Changing a minibinder against a Dysgonomonas Fe-S metabolism protein

The target is an Fe-S metabolism associated domain-containing protein from Dysgonomonas, or possibly a single domain of it. The binder is an 80-residue miniprotein.

Target sequence: MTLQEKQTEFIELFNSLESWTDRFQFLIDIGSGLDGLPEVMKCTLTQITSCNSRTFFYPSVFDGIVHIRGWSNSAIMSGLIAMLQMIFNGCQVDEIWEAKILNTIDFHLRTDLINNLTEQRKSGLLEMINRVIRL

Starting binder: MRFRNYPEGDEVMTEEEAKQFAEFLVAEGLLTREELEKADIIPLKKTADEQVIKVEAGDRVFKITVKGGVIRLKELKNEQ

The site centers on the target strand running from Phe57 to Phe62, together with His67 and Arg69. Two patches flank it, one formed by Val40, Met41, Cys43, Leu45 and Thr46, the other by Arg131, Arg134 and Leu135. The starting binder lays its first helix across the Val40 patch and pairs its fourth strand with the backbone of target Pro59 and Val61.

Every structure here, and the effect of every mutation, comes from prediction rather than measurement. Each candidate is made from the best design so far, called the parent, and compared with it.

1. R60K+K74F is strongly favored by the calculation and becomes the parent. Binder position 60, on the third strand, makes no lasting target contact as either residue, and position 74, on the fourth, only grazes target Phe62 before and after. Elsewhere, binder Glu28 settles against target Tyr58 and His67. The mutated residues' own contacts do not explain the gain, and neither can be credited alone.

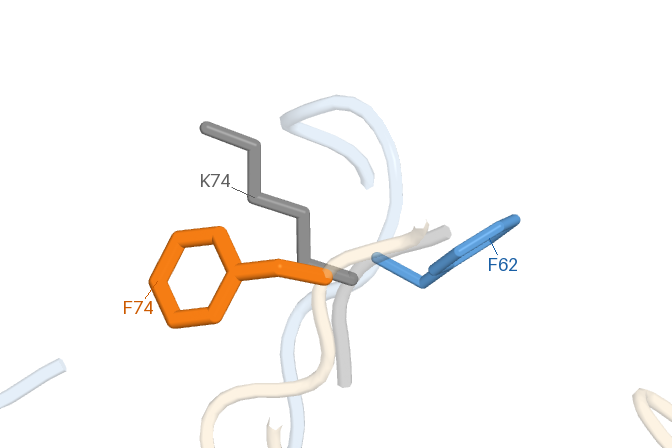
K74F is shown near target Phe62, with the old side chain in gray, the new one in orange and the target in blue. Here and below, any dashes link polar atoms that lie close in one sampled model; the discussion ignores those that don't recur across predictions.

2. E23V+E28T is expected to be a much weaker binder and is dropped. Both positions lie on the binder's first helix. In the parent, Glu23 rests on target Val40, while Glu28 hydrogen bonds to target Tyr58, Ser60 and His67. The candidate cannot be placed reliably on the target. Threonine is shorter than glutamate and lacks its carboxylate, so it plausibly cannot sustain those bonds, though the valine may contribute too.

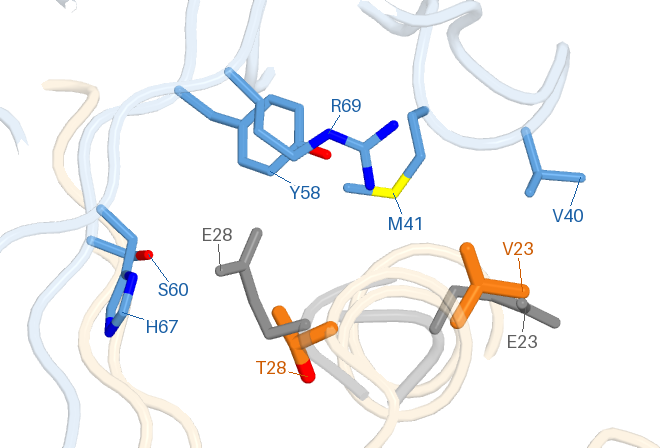
E28T and E23V are shown with target Val40, Met41, Tyr58, Ser60, His67 and Arg69.

3. The calculation strongly disfavors E23A+E75S, so the parent stays. Binder Ala23 still meets target Val40, and Ser75, on the binder's fourth strand, still meets target Phe62. The losses lie elsewhere: binder Gln20 gives up a hydrogen bond to the backbone of target Val40, and binder Glu28 and Ile71 lose their packing with target His67 and Ser60, respectively. Shortening two acidic side chains may let the whole binder shift.

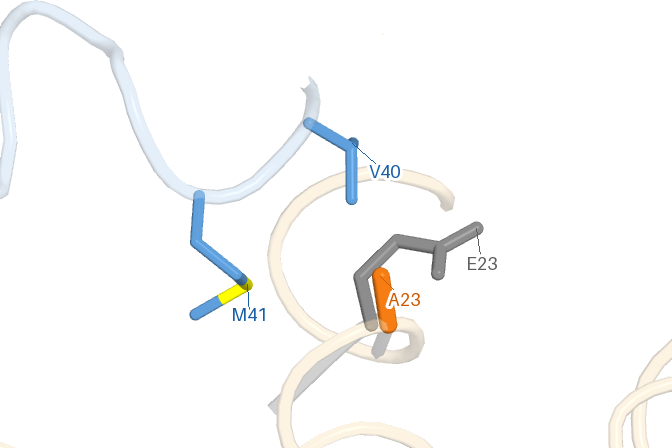
E23A is shown beside target Val40 and Met41.

4. Q20I+I64V is expected to be a stronger binder, and both mutations are carried forward. On the first helix, binder Gln20 hydrogen bonds to the backbone of target Val40 and lies against Cys43, whereas Ile20 only brushes these two and Met41. Binder position 64, on the third strand, has no persistent target contact either way. Target Met41 now rests against binder Glu23 instead of Ala27. A nonpolar residue may suit this greasy patch, or Val64 may adjust the binder's fold.

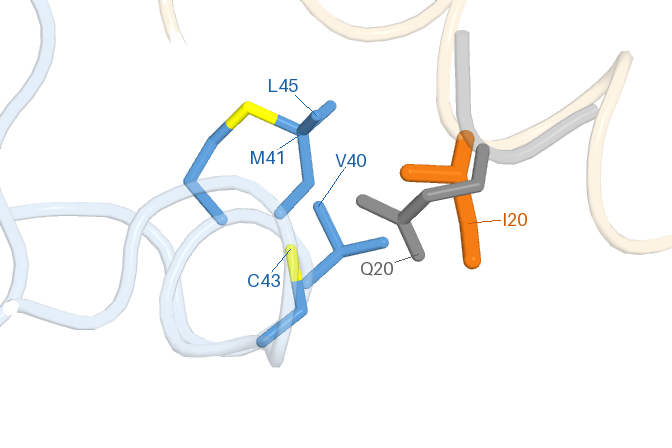
Q20I is shown with target Val40, Met41, Cys43 and Leu45.

5. I71V+E75T is disfavored by the calculation and set aside. On the fourth strand, binder Val71 keeps isoleucine's contacts with target Tyr58 and Ser60 and its backbone bonds to Pro59 and Val61, but Thr75 scarcely reaches target Phe62. Binder Phe24 and Val66 lose target Leu45, and Val70 loses target Arg134, although Ala27 regains target Met41. The smaller side chains seem to loosen the fit.

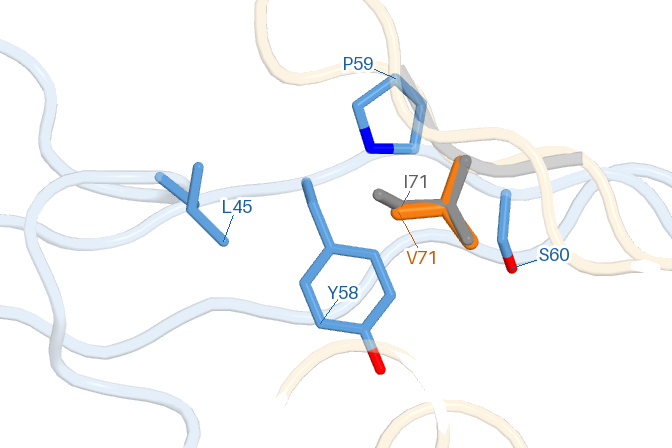
I71V is shown with target Leu45, Tyr58, Pro59 and Ser60.

6. With I71T+L73Y, much weaker binding is expected, and the parent is kept. Binder Ile71 and Leu73 supply the backbone bonds that pair the two strands, while their side chains cover target Tyr58, Ser60 and Phe62. The candidate has no dependable predicted arrangement. Backbone pairing probably needs well-fitting side chains, and either a small polar threonine or a bulky tyrosine could upset it.

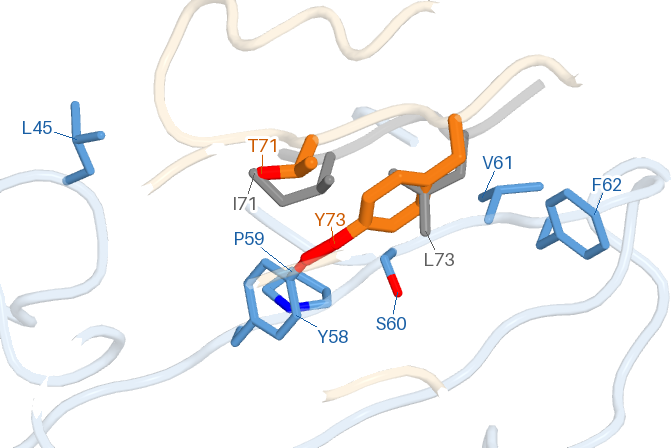
I71T and L73Y are shown with target Leu45 and the stretch from Tyr58 to Phe62.

7. L30I+V70F is strongly disfavored and goes no further. Binder position 30, in a loop, touches target Phe62 as either residue. On the fourth strand, Val70 sits against target Arg131, Arg134 and Leu135, and Phe70 trades Arg134 for Pro59. Binder Gly68 and Arg72 also lose their hydrogen bonds to target Arg134, which suggests that the larger ring pushes this corner of the interface apart.

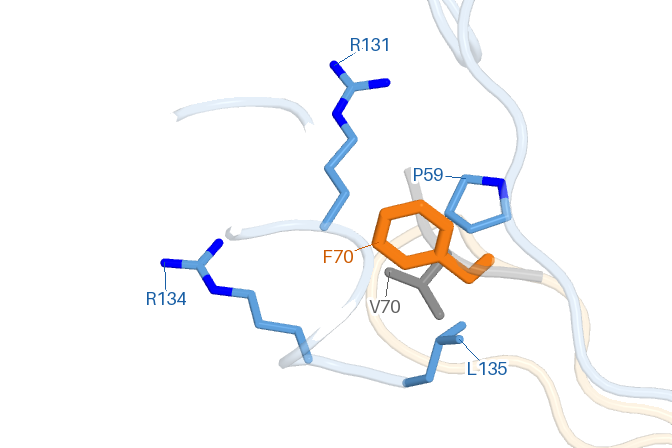
V70F is shown among target Pro59, Arg131, Arg134 and Leu135.

8. E28L+E75W is expected to bind far more weakly, leaving the parent in place. Binder Leu28 still touches target His67, but its hydrocarbon side chain cannot make glutamate's hydrogen bonds to Tyr58, Ser60 and His67. Binder Trp75 retains the contact with target Phe62, while Phe24 loses target Leu45. The missing polar network is a likely cause, although the bulky tryptophan is not tested separately.

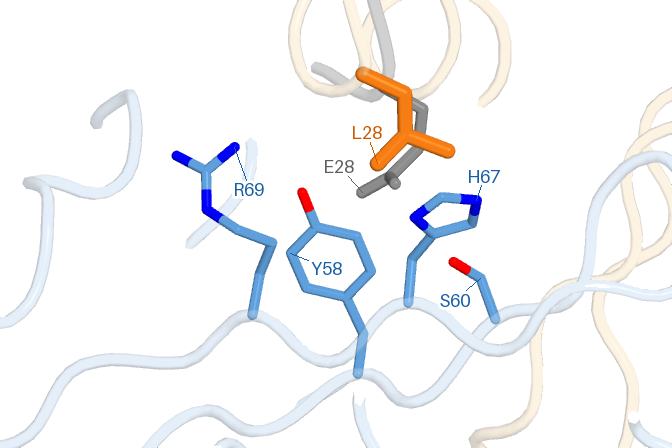
E28L is shown with target Tyr58, Ser60, His67 and Arg69.

9. F24W+L73D is heavily disfavored by the calculation and is discarded. In the parent, Phe24 reaches from the first helix to target Met41, Leu45, Thr46 and Tyr58, and Leu73 pairs with target Val61 while leaning on Phe62. No trustworthy complex emerges for the candidate. Tryptophan may be too large for its space, and aspartate would put a charge against an aromatic ring.

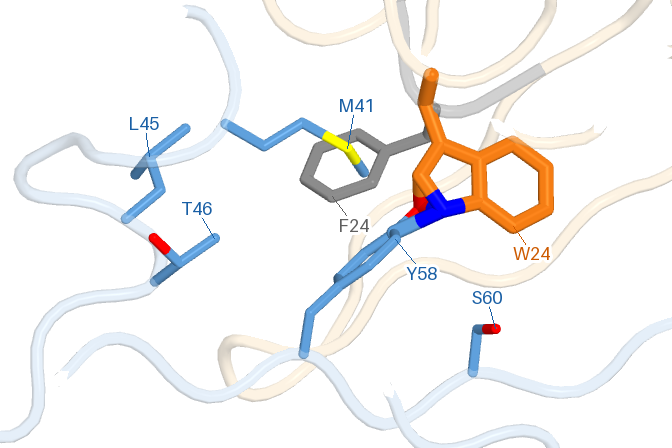
F24W is shown with target Met41, Leu45, Thr46, Tyr58 and Ser60.

10. E23Q+E28Q is expected to be a much weaker binder and is not kept. The parent's Glu23 lies on target Val40 and Met41, and its Glu28 bonds to target Tyr58, Ser60 and His67, but the candidate's placement is too uncertain to read. Glutamine keeps glutamate's length while losing the charge and replacing an accepting oxygen with a donor group. Shape alone therefore seems insufficient at one or both positions.

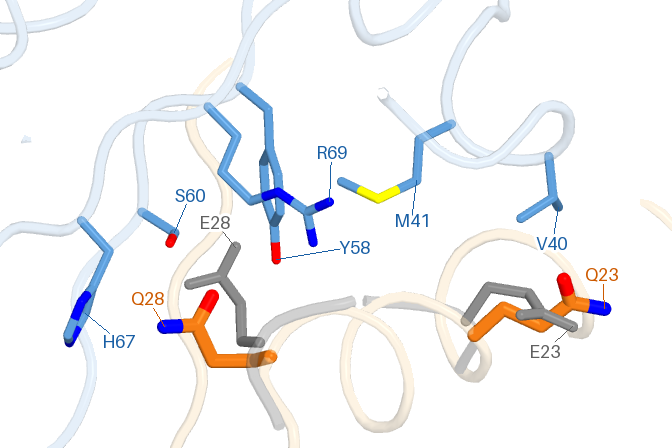
E28Q and E23Q are shown with target Val40, Met41, Tyr58, Ser60, His67 and Arg69.

11. The calculation strongly disfavors A27V+R72Q, and the parent stands. On the first helix, binder Val27 keeps alanine's backbone bond to target Arg69 and adds packing with Pro38, Met41 and Arg69, while binder Glu28 gains a salt bridge to that arginine. On the fourth strand, Arg72 lies against target Val61 and bonds to the backbone of Arg134, whereas Gln72 merely skims target Val61 and Leu135. Losing that anchor may outweigh the added contacts, or valine may crowd the helix.

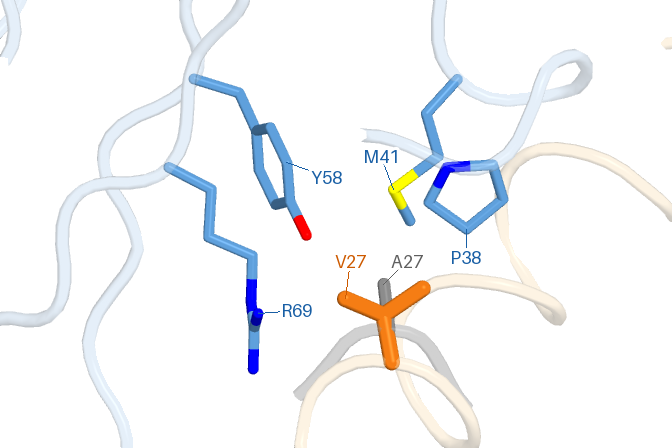
A27V is shown with target Pro38, Met41, Tyr58 and Arg69.

12. F21I+F74K is favored by the calculation and becomes the parent, restoring the original lysine at binder position 74. On the first helix, Ile21 touches target Leu45 more lightly than phenylalanine does, and binder Phe24 loses that contact. Position 74 still only grazes target Phe62, but the binder's own Phe62, on its third strand, now meets that ring. A small resettling may explain the gain. The reversion also suggests that Phe74 is dispensable.

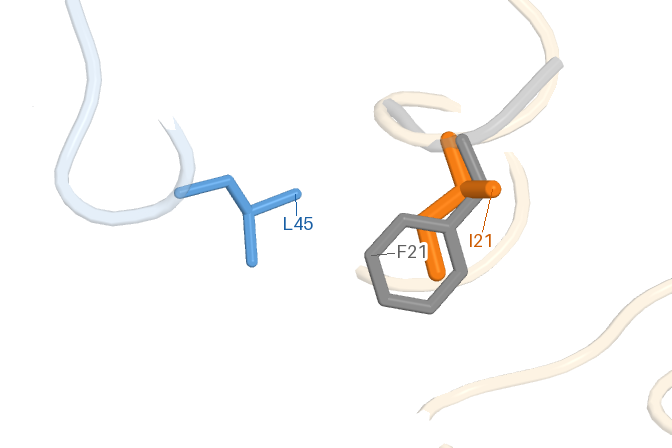
F21I is shown beside target Leu45.

13. I20W+Q51L is expected to bind much more weakly and is dropped. Where binder Ile20 makes only glancing contacts, Trp20 presses on target Val40, Cys43, Leu45 and Thr46. Position 51, on the binder's second strand, hardly reaches target Leu45 as either residue. These contacts do not explain the decline, but they show that covering more surface need not improve a design.

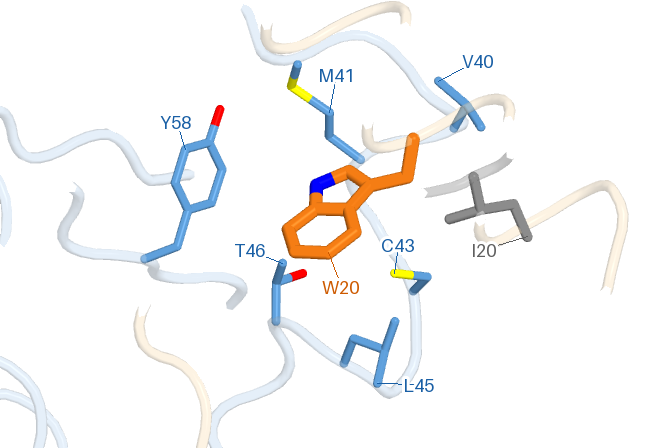
I20W is shown with target Val40, Met41, Cys43, Leu45, Thr46 and Tyr58.

14. I21L+E28R is strongly disfavored, so the parent is unchanged. Binder position 21 stays at the fringe of target Leu45. Arg28 bonds to target Ser60 and the backbone of Ile65 and lies against target Phe62 and His67, but lacks glutamate's bonds to Tyr58 and His67. Although binder Phe24 and Ala27 gain contacts, Ile71 loses its backbone bond to target Pro59 and its packing with Ser60, and Val70 loses target Arg131. The longer, oppositely charged side chain appears to disturb the strand pairing.

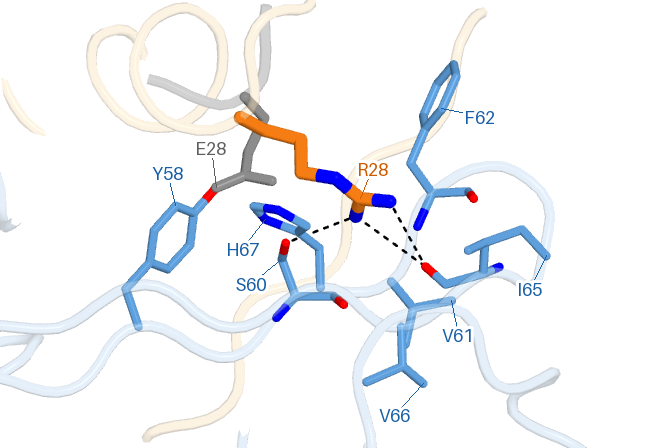
E28R is shown with target Tyr58, Ser60, Phe62, Ile65 and His67.

15. E23Q+E75Q is expected to bind about as well as the parent, which is retained. Binder Gln23 keeps the contacts with target Val40 and Met41, and Gln75 the one with target Phe62. Neither position seems to need a charge. By inference, E28Q is the damaging mutation in candidate 10.

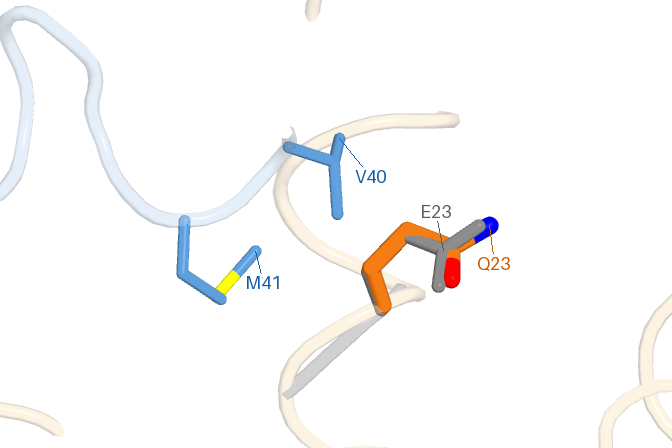
E23Q is shown beside target Val40 and Met41.

16. The calculation disfavors A27E+L73F, and neither mutation is kept. In place of alanine's backbone bond, binder Glu27 forms a salt bridge with target Arg69 and also touches Pro38 and Met41. Binder Phe73 keeps leucine's contacts and adds target Ser60. However, binder Glu28 and Ile71 both lose their hold on Ser60, and Val70 loses target Arg134. The larger residues may be displacing more useful interactions.

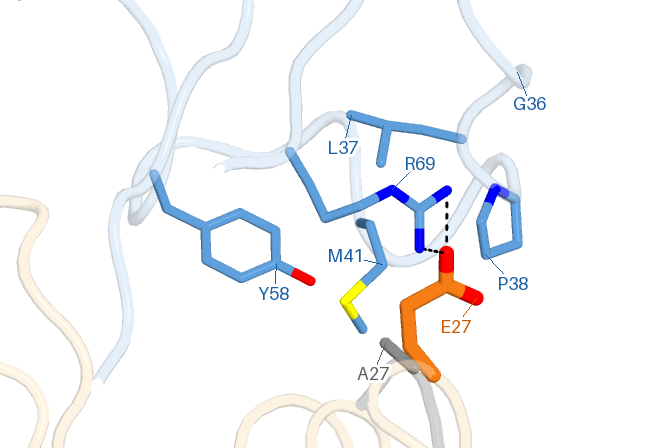
A27E is shown with target Gly36, Leu37, Pro38, Met41, Tyr58 and Arg69.

17. I20A+G68N is expected to be a weaker binder and is set aside. Binder Ala20 loses isoleucine's light contacts around target Val40. In the loop before the fourth strand, Gly68 makes a backbone hydrogen bond to target Arg134, whereas Asn68 only brushes Arg131 and Arg134. The contact between binder Phe62 and target Phe62 also disappears. Glycine may permit a turn that asparagine holds less well, though either mutation could be responsible.

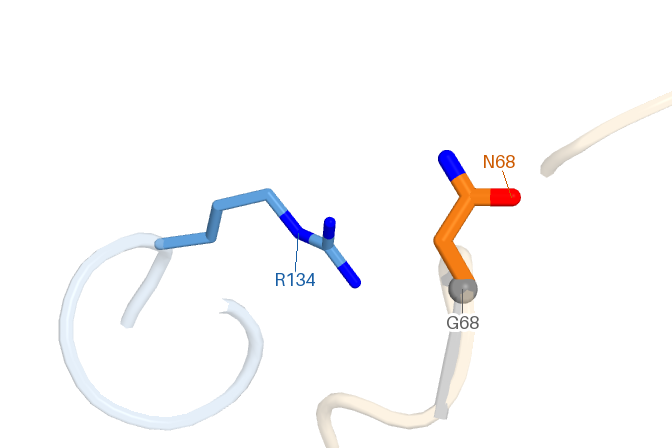
G68N is shown beside target Arg134.

18. I21V+E23A is neither favored nor disfavored to any clear degree, and the parent stays. Binder Val21 skims target Leu45 as isoleucine does, Ala23 keeps target Val40 but loses Met41, and the Phe62 rings of the two chains part. Both mutated positions appear tolerant. This casts suspicion on E75S in candidate 3, although that candidate has a different parent.

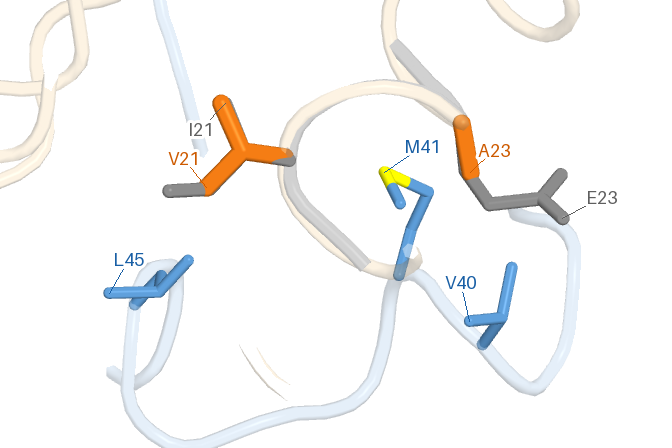
E23A and I21V are shown with target Val40, Met41 and Leu45.

19. I20T+F24Y is expected to be a far weaker binder and is not adopted. Binder Thr20 remains in faint contact with target Val40, Met41 and Leu45, and Tyr24 meets target Met41, Thr46 and Tyr58 just as phenylalanine does. The contacts offer little explanation. Each mutation adds a hydroxyl near a largely nonpolar surface, and burying one without a partner could be costly.

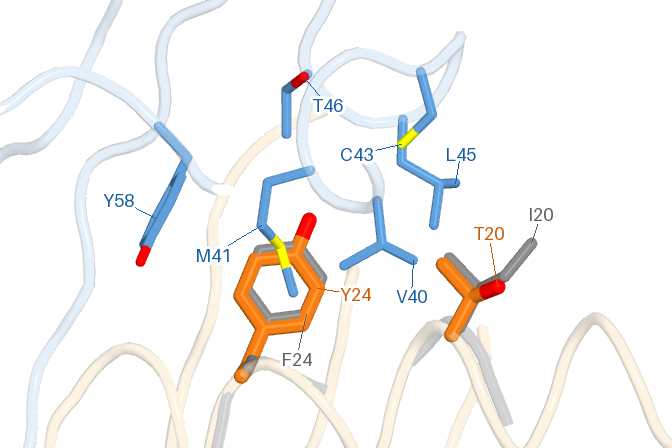
F24Y and I20T are shown with target Val40, Met41, Cys43, Leu45, Thr46 and Tyr58.

The best design overall is candidate 12, which differs from the start by Q20I+F21I+R60K+I64V. It is expected to be a much stronger binder than the starting design, and its interface is predicted with confidence.

Final binder: MRFRNYPEGDEVMTEEEAKIIAEFLVAEGLLTREELEKADIIPLKKTADEQVIKVEAGDKVFKVTVKGGVIRLKELKNEQ

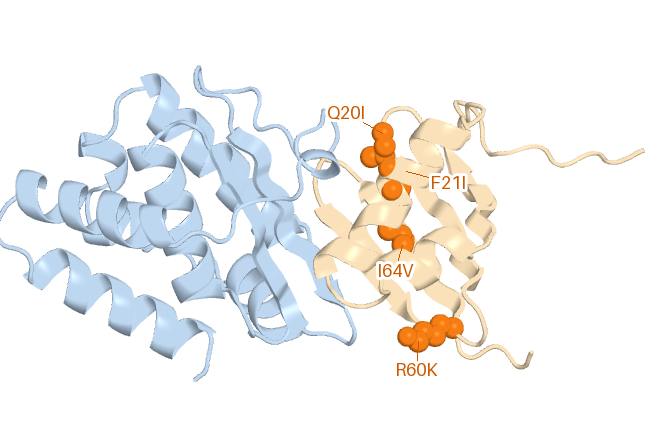
The final complex is shown with the target in pale blue, the binder in pale orange and the side chains that differ from the start as orange spheres.

Against this target, the predictions favor a binder anchored by one helix and one paired strand. On the helix, the clearest preference is for Glu28, whose carboxylate bonds to target Tyr58, Ser60 and His67. Every candidate with threonine, leucine, glutamine or arginine there is strongly disfavored. Binder position 24 appears best as phenylalanine, against target Met41, Thr46 and Tyr58, and position 27 as a small alanine.

On the strand, the predictions favor medium-sized aliphatic residues: Val70 against the target's C-terminal patch, and Ile71 and Leu73 where the backbones pair. Binder Gly68 and Arg72 secure target Arg134, while binder Leu30, Phe62, Leu73 and Glu75 gather around target Phe62. Position 75 seems to need the shape of glutamate or glutamine more than a charge. Because mutations come in pairs, these preferences for single positions remain inferences.

The room for change lies at the margins. Binder positions 21 and 23 accept some smaller or neutral residues, isoleucine fares best among those tried at position 20, and all the retained mutations touch the target lightly or have no steady contact with it. The predictions favor adjusting such positions while avoiding extra bulk at binder positions 20, 24, 27, 70 and 73, polar replacements for the nonpolar anchors, and any loss of the Glu28 carboxylate.